# Reading an antibody interface with a DUF2218 protein

The target is a DUF2218 domain-containing protein from Alphaproteobacteria, possibly a single domain of it. The binder is an antibody Fv. Every structure and every effect on binding here is computed, not measured.

Target sequence: MNPAQSDVATPHASRYLSQLLKHFAHKLPVEMEEGSGRIAFPAGVCSLAAEPDVLHMRVDAVDDAECGRLMNVVERHLVRFAFRETLSVDWRTAAWSTEP

Starting design: VH: EVQLQESGPSLVKPSQTLSLTCSVTGDSVPKDDNSWIRKFPGNKLEYMGYINRFGRIYYHPSLKSRISITRDTSKNQYYLQLNSVTTEDTATYYCARGYMKYWGQGTSVTVSS VL: DIVLTQSPATLSVTPGDSVSLSCRASQSIRKNLHWYQQKSHESPRLLIKYASKRMSGIPSRFSGSGSGTDFTLSINSVETEDFGMYFCQQGYGAIVTFGGGTKLEIK

Folding the sequences together gives this model.
Amino acid sequence: MNPAQSDVATPHASRYLSQLLKHFAHKLPVEMEEGSGRIAFPAGVCSLAAEPDVLHMRVDAVDDAECGRLMNVVERHLVRFAFRETLSVDWRTAAWSTEP
Amino acid sequence: EVQLQESGPSLVKPSQTLSLTCSVTGDSVPKDDNSWIRKFPGNKLEYMGYINRFGRIYYHPSLKSRISITRDTSKNQYYLQLNSVTTEDTATYYCARGYMKYWGQGTSVTVSS
Amino acid sequence: DIVLTQSPATLSVTPGDSVSLSCRASQSIRKNLHWYQQKSHESPRLLIKYASKRMSGIPSRFSGSGSGTDFTLSINSVETEDFGMYFCQQGYGAIVTFGGGTKLEIK
């Protein structure tokens, strides 16, 4: 999968978006807009957008192996922040790499 | 402000190669995805493909055998090449960036003898 | 490929009318449906992303709804600058596809 996208159902999408952006901003370039953001990894990018009931996550990378690695990194951090609920994170091949 | 401008021939003969240039200002080509879209007579849109910020390329399967998307970062341009054109390739061609957030003006290309 | 079917093909209305444009997907795309406007002699403009999220600078009379296979773009009190083509677009699958468009025209 590359690009890859997951649409994670949660009533806390905006909170998780903020937590992910702030966490990675300590080490990586992060762009923040209201309700969306982008994390620039050395070999890929993660785009995030929050709706009231859904967190949209998109990963694009230089190759499939790096895309898989970034999918796991972002998912692992999201699940850790979501310690009060069980999230269903299902990834699929996406048709584009950046958030509209 | 990011701006895109298509350039190239307005008339191409069947069996020739259509070559178009997208010139980008206000941002660097490799900092985002860069795509080509075309609109046929009758208002049908087709997403042709893109080159991502890392140089990885994605093509519509129906075009895969005859399409090429490339870039030249020193000129801040990216390109469409479509081989073996027929009259069915007559369309307005758009370049786009940022998952179709920014669009060029479009350039009309007619394939005719 | 995921096929998007827009209806009606043409809507003829008077300014001030409220309208709904339909887009139906051949399979569930959840909320991965985006709406574009294209006025005569202009490039397409992204209006709404993810079925319901209005882009910055788009008037509040535009709204979107739907999930799964059935989606609606609503325009409350159509204005003269709203006439033109409207396209839905999906990128849920590996191949981007567009609907056939709805022409909004003055009655």

Numbering is sequential along each chain, without an antibody numbering scheme. H: and L: mark the binder's heavy and light chains, and unprefixed residues belong to the target.

The starting design sits across the target's strands and its C-terminal tail. From CDR-H2, H:Phe54 lies against Ala43, Gly44, Ala61 and Val62, while H:Arg56 forms a salt bridge with Asp64. The tail is met by H:Tyr50 and H:Tyr99 at Trp96, and by L:Lys49 and L:Tyr50 at Glu99 and Pro100. In CDR-L1, L:Asn32 hydrogen-bonds to Gln5, Asp7 and Arg92.

Each variant is compared with its parent, the best design so far. The starting design is the first parent.

## 1. L:N32S and L:G93R

As far as binding the target goes, L:N32S with L:G93R is predicted to be detrimental. In the parent, L:Asn32 hydrogen-bonds to Gln5, Asp7 and Arg92, and L:Gly93 pairs backbone to backbone with Ala95. Serine has less reach, and arginine may crowd the backbone pairing. The variant has no reliable placement, so both explanations remain inferences.

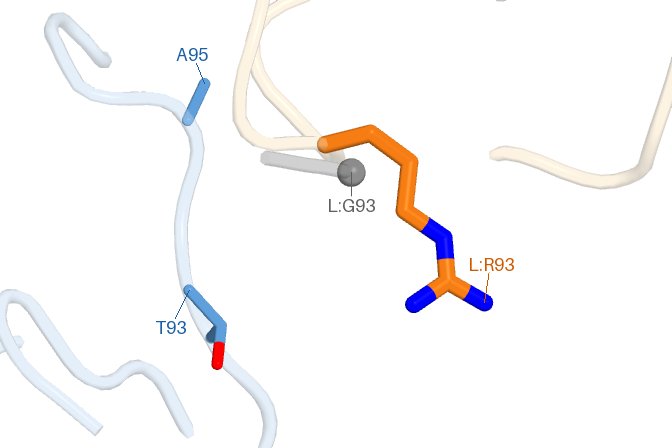
L:G93R near Thr93 and Ala95, with the old side chain gray, the new one orange and target residues blue. Dashes in these pictures mark polar contacts in a single prediction; the description keeps to bonds found in a majority of the models.

## 2. H:Y58N

In this binder, H:Y58N does not appreciably alter predicted binding. H:Tyr58 rests against Asn2 and Pro3 and hydrogen-bonds to the Asn2 backbone, whereas asparagine only grazes Pro3. Elsewhere, hydrogen bonds to Ser97 and Pro100 give way to one between L:Tyr50 and Gln5. The ring's hold on the N-terminus seems dispensable, but the parent stays.

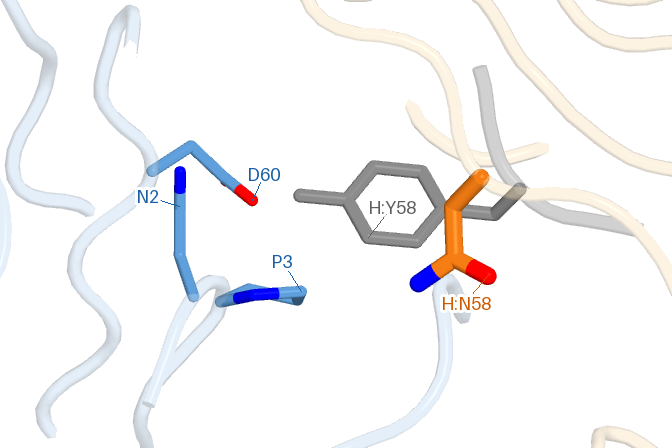
H:Y58N with the target's Asn2, Pro3 and Asp60.

## 3. H:F54M and L:K49F

Note: H:F54M with L:K49F is expected to weaken the complex greatly. Methionine replaces the rigid ring lying against Ala43, Gly44, Ala61 and Val62. Phenylalanine at framework position L:49 can supply neither lysine's salt bridge to Glu99 nor its hydrogen bond to the Pro100 backbone. No dependable binding arrangement emerges, and either change could be responsible.

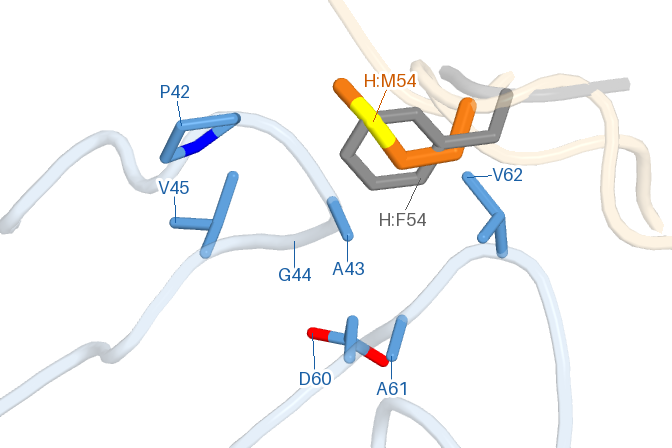
H:F54M beside Ala43, Gly44, Val45, Ala61 and Val62.

## 4. L:Y50L and L:Y92Q

For binding the target, L:Y50L with L:Y92Q is computed to be strongly detrimental. In the parent, L:Tyr50 covers His56, Glu99 and Pro100 and hydrogen-bonds to Glu99. L:Tyr92 lies along Arg92 and bonds to it through its own backbone. The variant's position is uncertain. Losing broad aromatic surfaces is a plausible cause, though their shares cannot be separated.

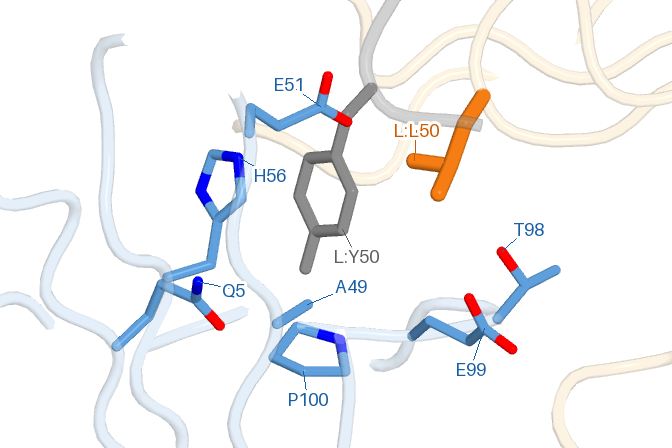
L:Y50L among Glu51, His56, Glu99 and Pro100.

## 5. L:Y92L and L:A94Y

In this binder, L:Y92L with L:A94Y sharply reduces predicted binding, leaving no trustworthy complex. Leucine removes the ring beside Arg92, while tyrosine adds bulk where L:Ala94 only brushes Thr93, Ala94 and Ala95. CDR-L3 runs close to the target's backbone here, so moving a ring along the loop may both open a gap and crowd the tail.

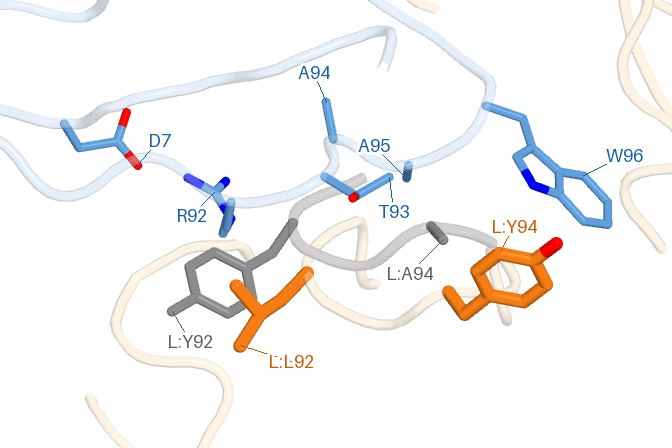
L:Y92L and L:A94Y alongside Asp7 and the stretch from Arg92 to Trp96.

## 6. H:R56G and L:Y92F

Note: H:R56G with L:Y92F is expected to weaken the complex severely. Glycine gives up the salt bridge to Asp64 and the contact with Asn2. Phenylalanine keeps the ring that meets Arg92 and drops only the hydroxyl. The heavy-chain change is chemically more drastic, but with no settled pose neither can be singled out.

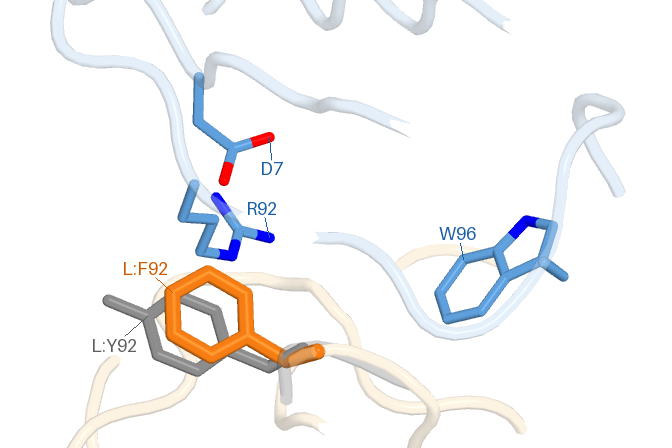
L:Y92F laid onto the parent's pose, with Asp7, Arg92 and Trp96.

## 7. H:F54Q and L:G93V

As far as predicted binding goes, H:F54Q with L:G93V is highly detrimental. Glutamine brings a polar amide to the largely nonpolar patch under H:Phe54. Valine restricts the backbone where L:Gly93 pairs with Ala95. Both are plausible mismatches, and the variant cannot be placed with any certainty.

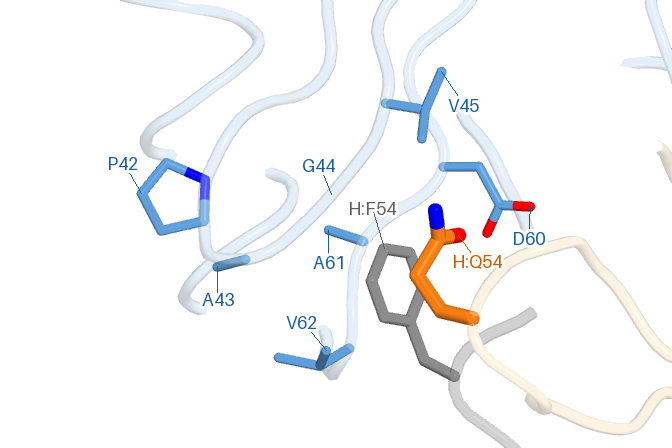
H:F54Q next to Ala43, Gly44, Ala61 and Val62.

## 8. H:F54A

In this binder, H:F54A alone greatly reduces predicted binding, and no convincing pose remains. A methyl group cannot cover Ala43, Gly44, Ala61 and Val62 as the ring does. This variant isolates the position. Taken with the methionine and glutamine variants, it suggests that these small target residues offer a surface suited to a large, flat, hydrophobic partner.

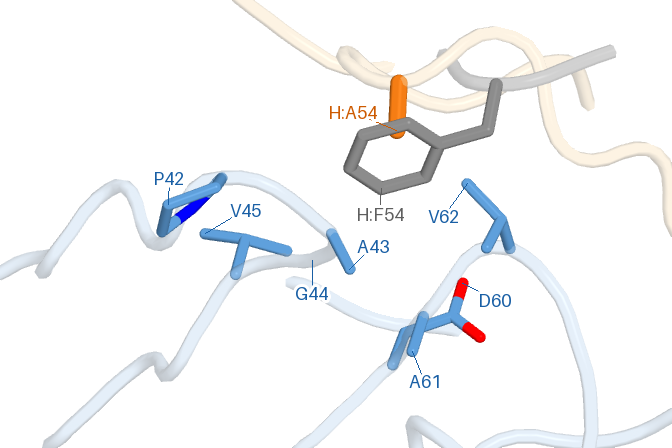
H:F54A facing Ala43, Gly44, Ala61 and Val62.

## 9. H:R56L

Note: H:R56L is expected to weaken the complex substantially. Leucine keeps some of arginine's nonpolar bulk, which meets Asn2, but cannot form the salt bridge to Asp64. As with glycine here, the binder finds no secure placement. The starting pose therefore seems to depend on arginine's charge or reach.

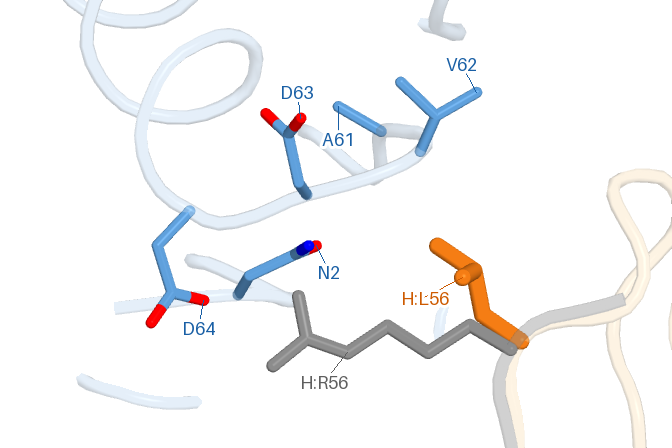
H:R56L laid onto the parent's pose, near Asn2, Asp63 and Asp64.

## 10. H:P30D

As far as binding the target goes, H:P30D is predicted to be beneficial. Neither residue at this CDR-H1 position makes lasting contact with the target. Elsewhere, H:Asn52 gains a hydrogen bond to Ser97 and L:Tyr50 reaches Glu51, while L:Val96 leaves Ala95. Removing proline may let the loop settle differently, but the contacts give no direct explanation. This variant becomes the parent.

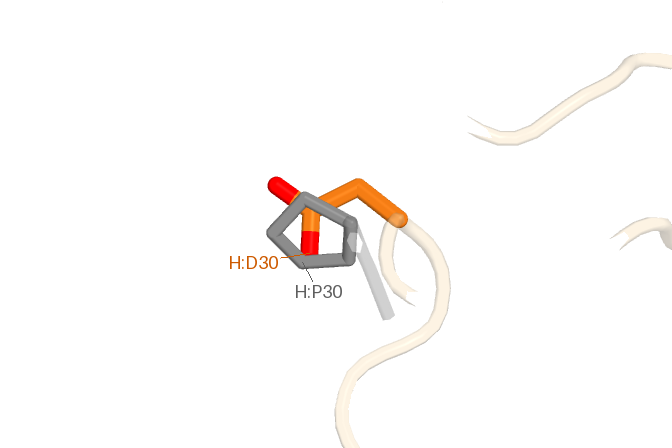
H:P30D, with no target residue close enough to be drawn.

## 11. L:N32R and L:K53T

In this binder, L:N32R with L:K53T greatly boosts predicted binding. In the current parent, L:Asn32 hydrogen-bonds only to Asp7. Arginine forms salt bridges with Asp7 and Glu99 and hydrogen-bonds to His56 and the Pro100 backbone, despite the like charge of nearby Arg92. L:Thr53 hydrogen-bonds to Glu51 and nestles against it, where lysine was only skimming the surface.

The pose shifts, bringing H:Tyr50 to Arg58 and Thr98, while H:Asn52 lets go of Ser97. A long cationic side chain plausibly ties the strands to the acidic tail, although the gain belongs to the pair. Both substitutions are carried forward.

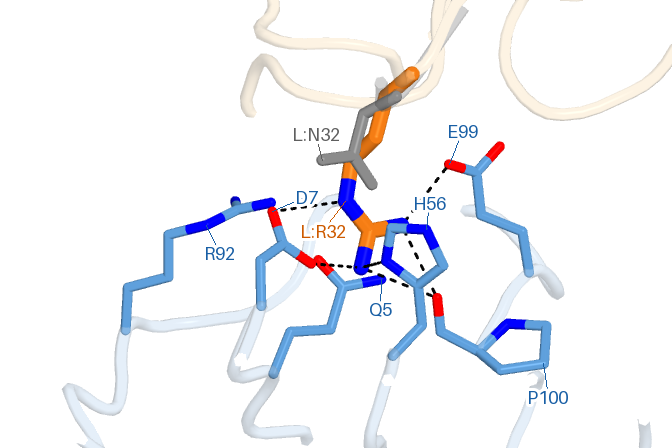
L:N32R among Asp7, His56, Arg92, Glu99 and Pro100.

## 12. H:Y58S and L:I95K

Note: H:Y58S with L:I95K is expected to weaken the complex. In the shifted pose, H:Tyr58 contacts Pro3 and Trp96, and L:Ile95 also lies against Trp96. Serine merely brushes Ala95, lysine makes no steady contact, and L:Ala94 loses its backbone bond to Trp96. Since H:Y58N was tolerated in the earlier pose, the likely issue is the reduced cover for Trp96 rather than a fixed need for tyrosine.

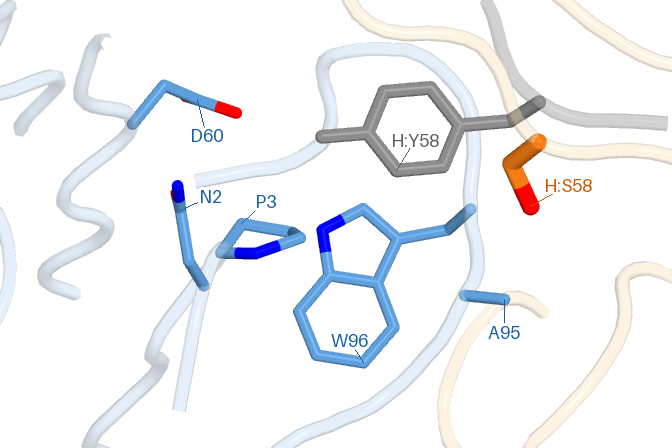
H:Y58S with Pro3, Ala95 and Trp96.

## 13. H:D33Y and L:K31T

For binding the target, H:D33Y with L:K31T is computed to be about neutral. Tyrosine keeps the aspartate's contact with Thr98, lies against Asp60, and hydrogen-bonds to Arg58 and Asp60. Threonine forfeits the salt bridge from L:Lys31 to Asp53, and H:Tyr50 releases Ser97. Gains and losses may cancel, and the parent is retained.

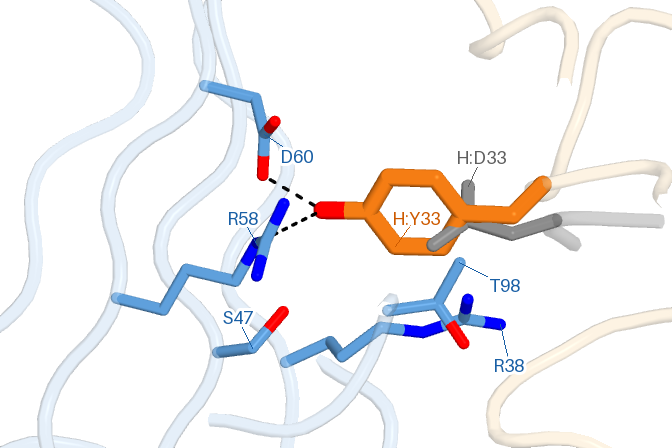
H:D33Y near Arg58, Asp60 and Thr98.

## 14. L:R32Y

In this binder, L:R32Y sharply reduces predicted binding. Tyrosine rests against Gln5 and Asp7 and hydrogen-bonds to Asp7, but the salt bridges and the bonds to His56 and Pro100 disappear. The pose shifts, and H:Arg56 regains Asp64 without making up the loss. This single substitution isolates L:Arg32 as important, probably for its charge and its ability to donate hydrogen bonds in several directions.

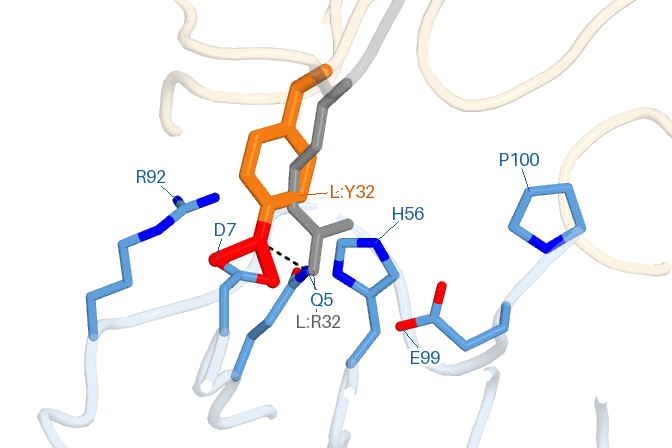
L:R32Y with Gln5, Asp7, His56 and Glu99.

## 15. L:Y50K

Note: L:Y50K is expected to weaken the complex. Lysine preserves the hydrogen bond to the Pro100 backbone but loses the ring's contact with Glu51 and His56. It forms no salt bridge, despite the glutamates nearby, and H:Tyr50 loses its bonds to Arg58 and Ser97. This site appears to favor tyrosine's shape over an added positive charge.

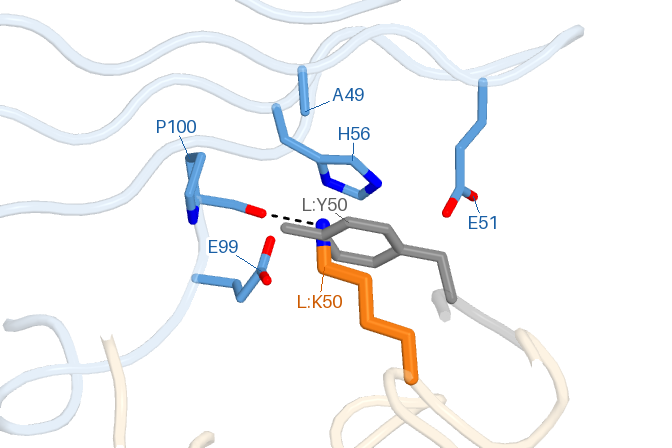
L:Y50K amid Glu51, His56, Glu99 and Pro100.

## 16. H:N34S and H:M100L

As far as predicted binding goes, H:N34S with H:M100L is beneficial. Position H:34 has no persistent target contact before or after, and the faint touch at H:100 moves from Thr98 to Ser97. The new bonds come from neighbors: H:Asp33 exchanges its contact with Thr98 for a hydrogen bond to Ser97, and H:Tyr99 bonds to Ser47. The pair may act indirectly by repositioning CDR-H1 and CDR-H3. Both substitutions enter the parent.

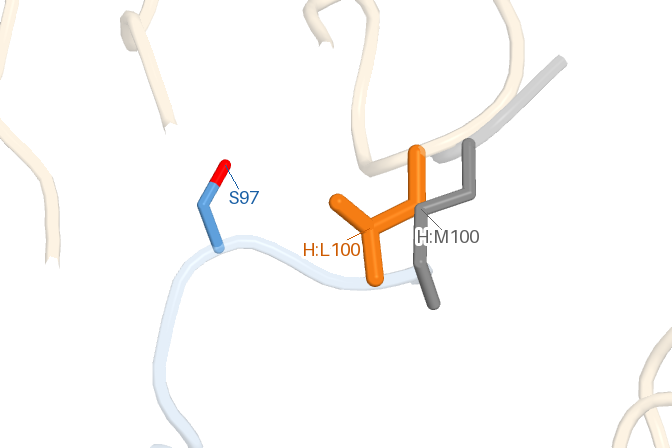
H:M100L beside the target's Ser97.

## 17. L:R32P and L:Y92Q

In this binder, L:R32P with L:Y92Q greatly reduces predicted binding. Proline loses arginine's links to Asp7, His56 and the backbone of Glu99 and Pro100, and neighboring L:Arg30 loses its own salt bridge to Asp7. Glutamine keeps only a glancing contact with Arg92. Given the L:R32Y result, losing the arginine could suffice, so the glutamine's share is unknown.

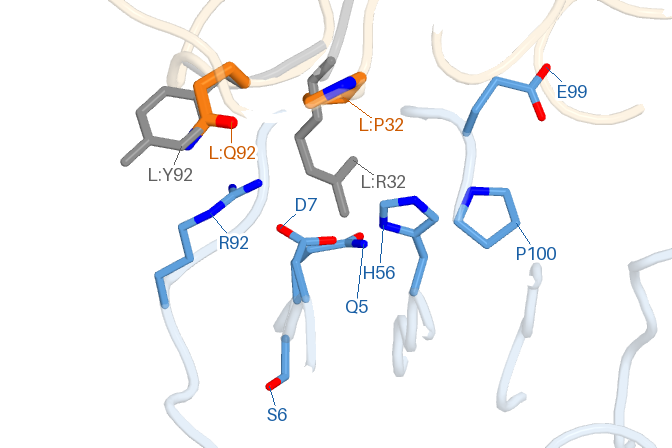
L:R32P and L:Y92Q with Asp7, His56, Arg92, Glu99 and Pro100.

## 18. H:K31Y and L:Y50W

Note: H:K31Y with L:Y50W is expected to weaken the complex greatly. The backbone of H:Lys31 hydrogen-bonds to Arg38, which the tyrosine only grazes. Tryptophan at L:50 still covers Ala49, Glu51, His56 and Pro100 but loses Glu99, and H:Asp33 parts from Ser97. These modest changes do not fully explain so large a drop, and neither substitution is isolated.

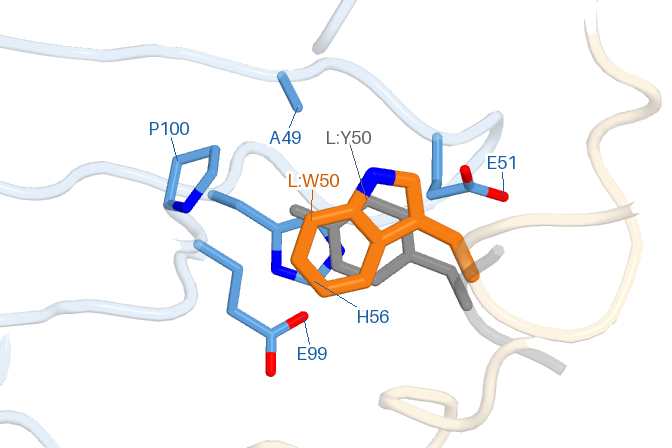
L:Y50W with Ala49, Glu51, His56, Glu99 and Pro100.

## The resulting design

The best design is variant 16, which carries H:P30D, H:N34S, H:M100L, L:N32R and L:K53T. Its interface is modelled with confidence, and it is predicted to bind far better than the starting design.

Final design: VH: EVQLQESGPSLVKPSQTLSLTCSVTGDSVDKDDSSWIRKFPGNKLEYMGYINRFGRIYYHPSLKSRISITRDTSKNQYYLQLNSVTTEDTATYYCARGYLKYWGQGTSVTVSS VL: DIVLTQSPATLSVTPGDSVSLSCRASQSIRKRLHWYQQKSHESPRLLIKYASTRMSGIPSRFSGSGSGTDFTLSINSVETEDFGMYFCQQGYGAIVTFGGGTKLEIK

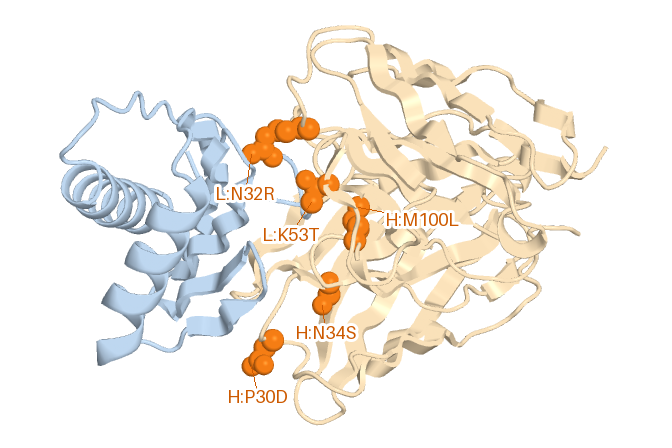
The whole final complex, with the target pale blue, the binder pale orange and side chains that differ from the start as orange spheres.

## What this target wants

The predictions favor a large, flat hydrophobic residue at H:54, covering the patch around Ala43, Gly44, Ala61 and Val62. They favor arginine at L:32, linking Asp7 and His56 to the end of the tail, and tyrosine at L:50, spread across Glu51, His56, Glu99 and Pro100. Each of these is supported by a single substitution.

Less directly, they favor threonine at L:53 to hydrogen-bond with Glu51, tyrosine at L:92 beside Arg92, and nonpolar cover for Trp96 from residues such as H:Tyr50 and L:Ile95. Small residues at L:93 and L:94 seem to suit close backbone pairing with the tail. H:Arg56 matters in the starting pose, although its salt bridge is absent from the final one.

The predictions argue against shrinking H:Phe54, removing the charge at L:32, trading the L:50 ring for lysine, or stripping the surroundings of Trp96. Gains can also come from positions with little or no target contact, as at H:30 and with the pair H:34 and H:100.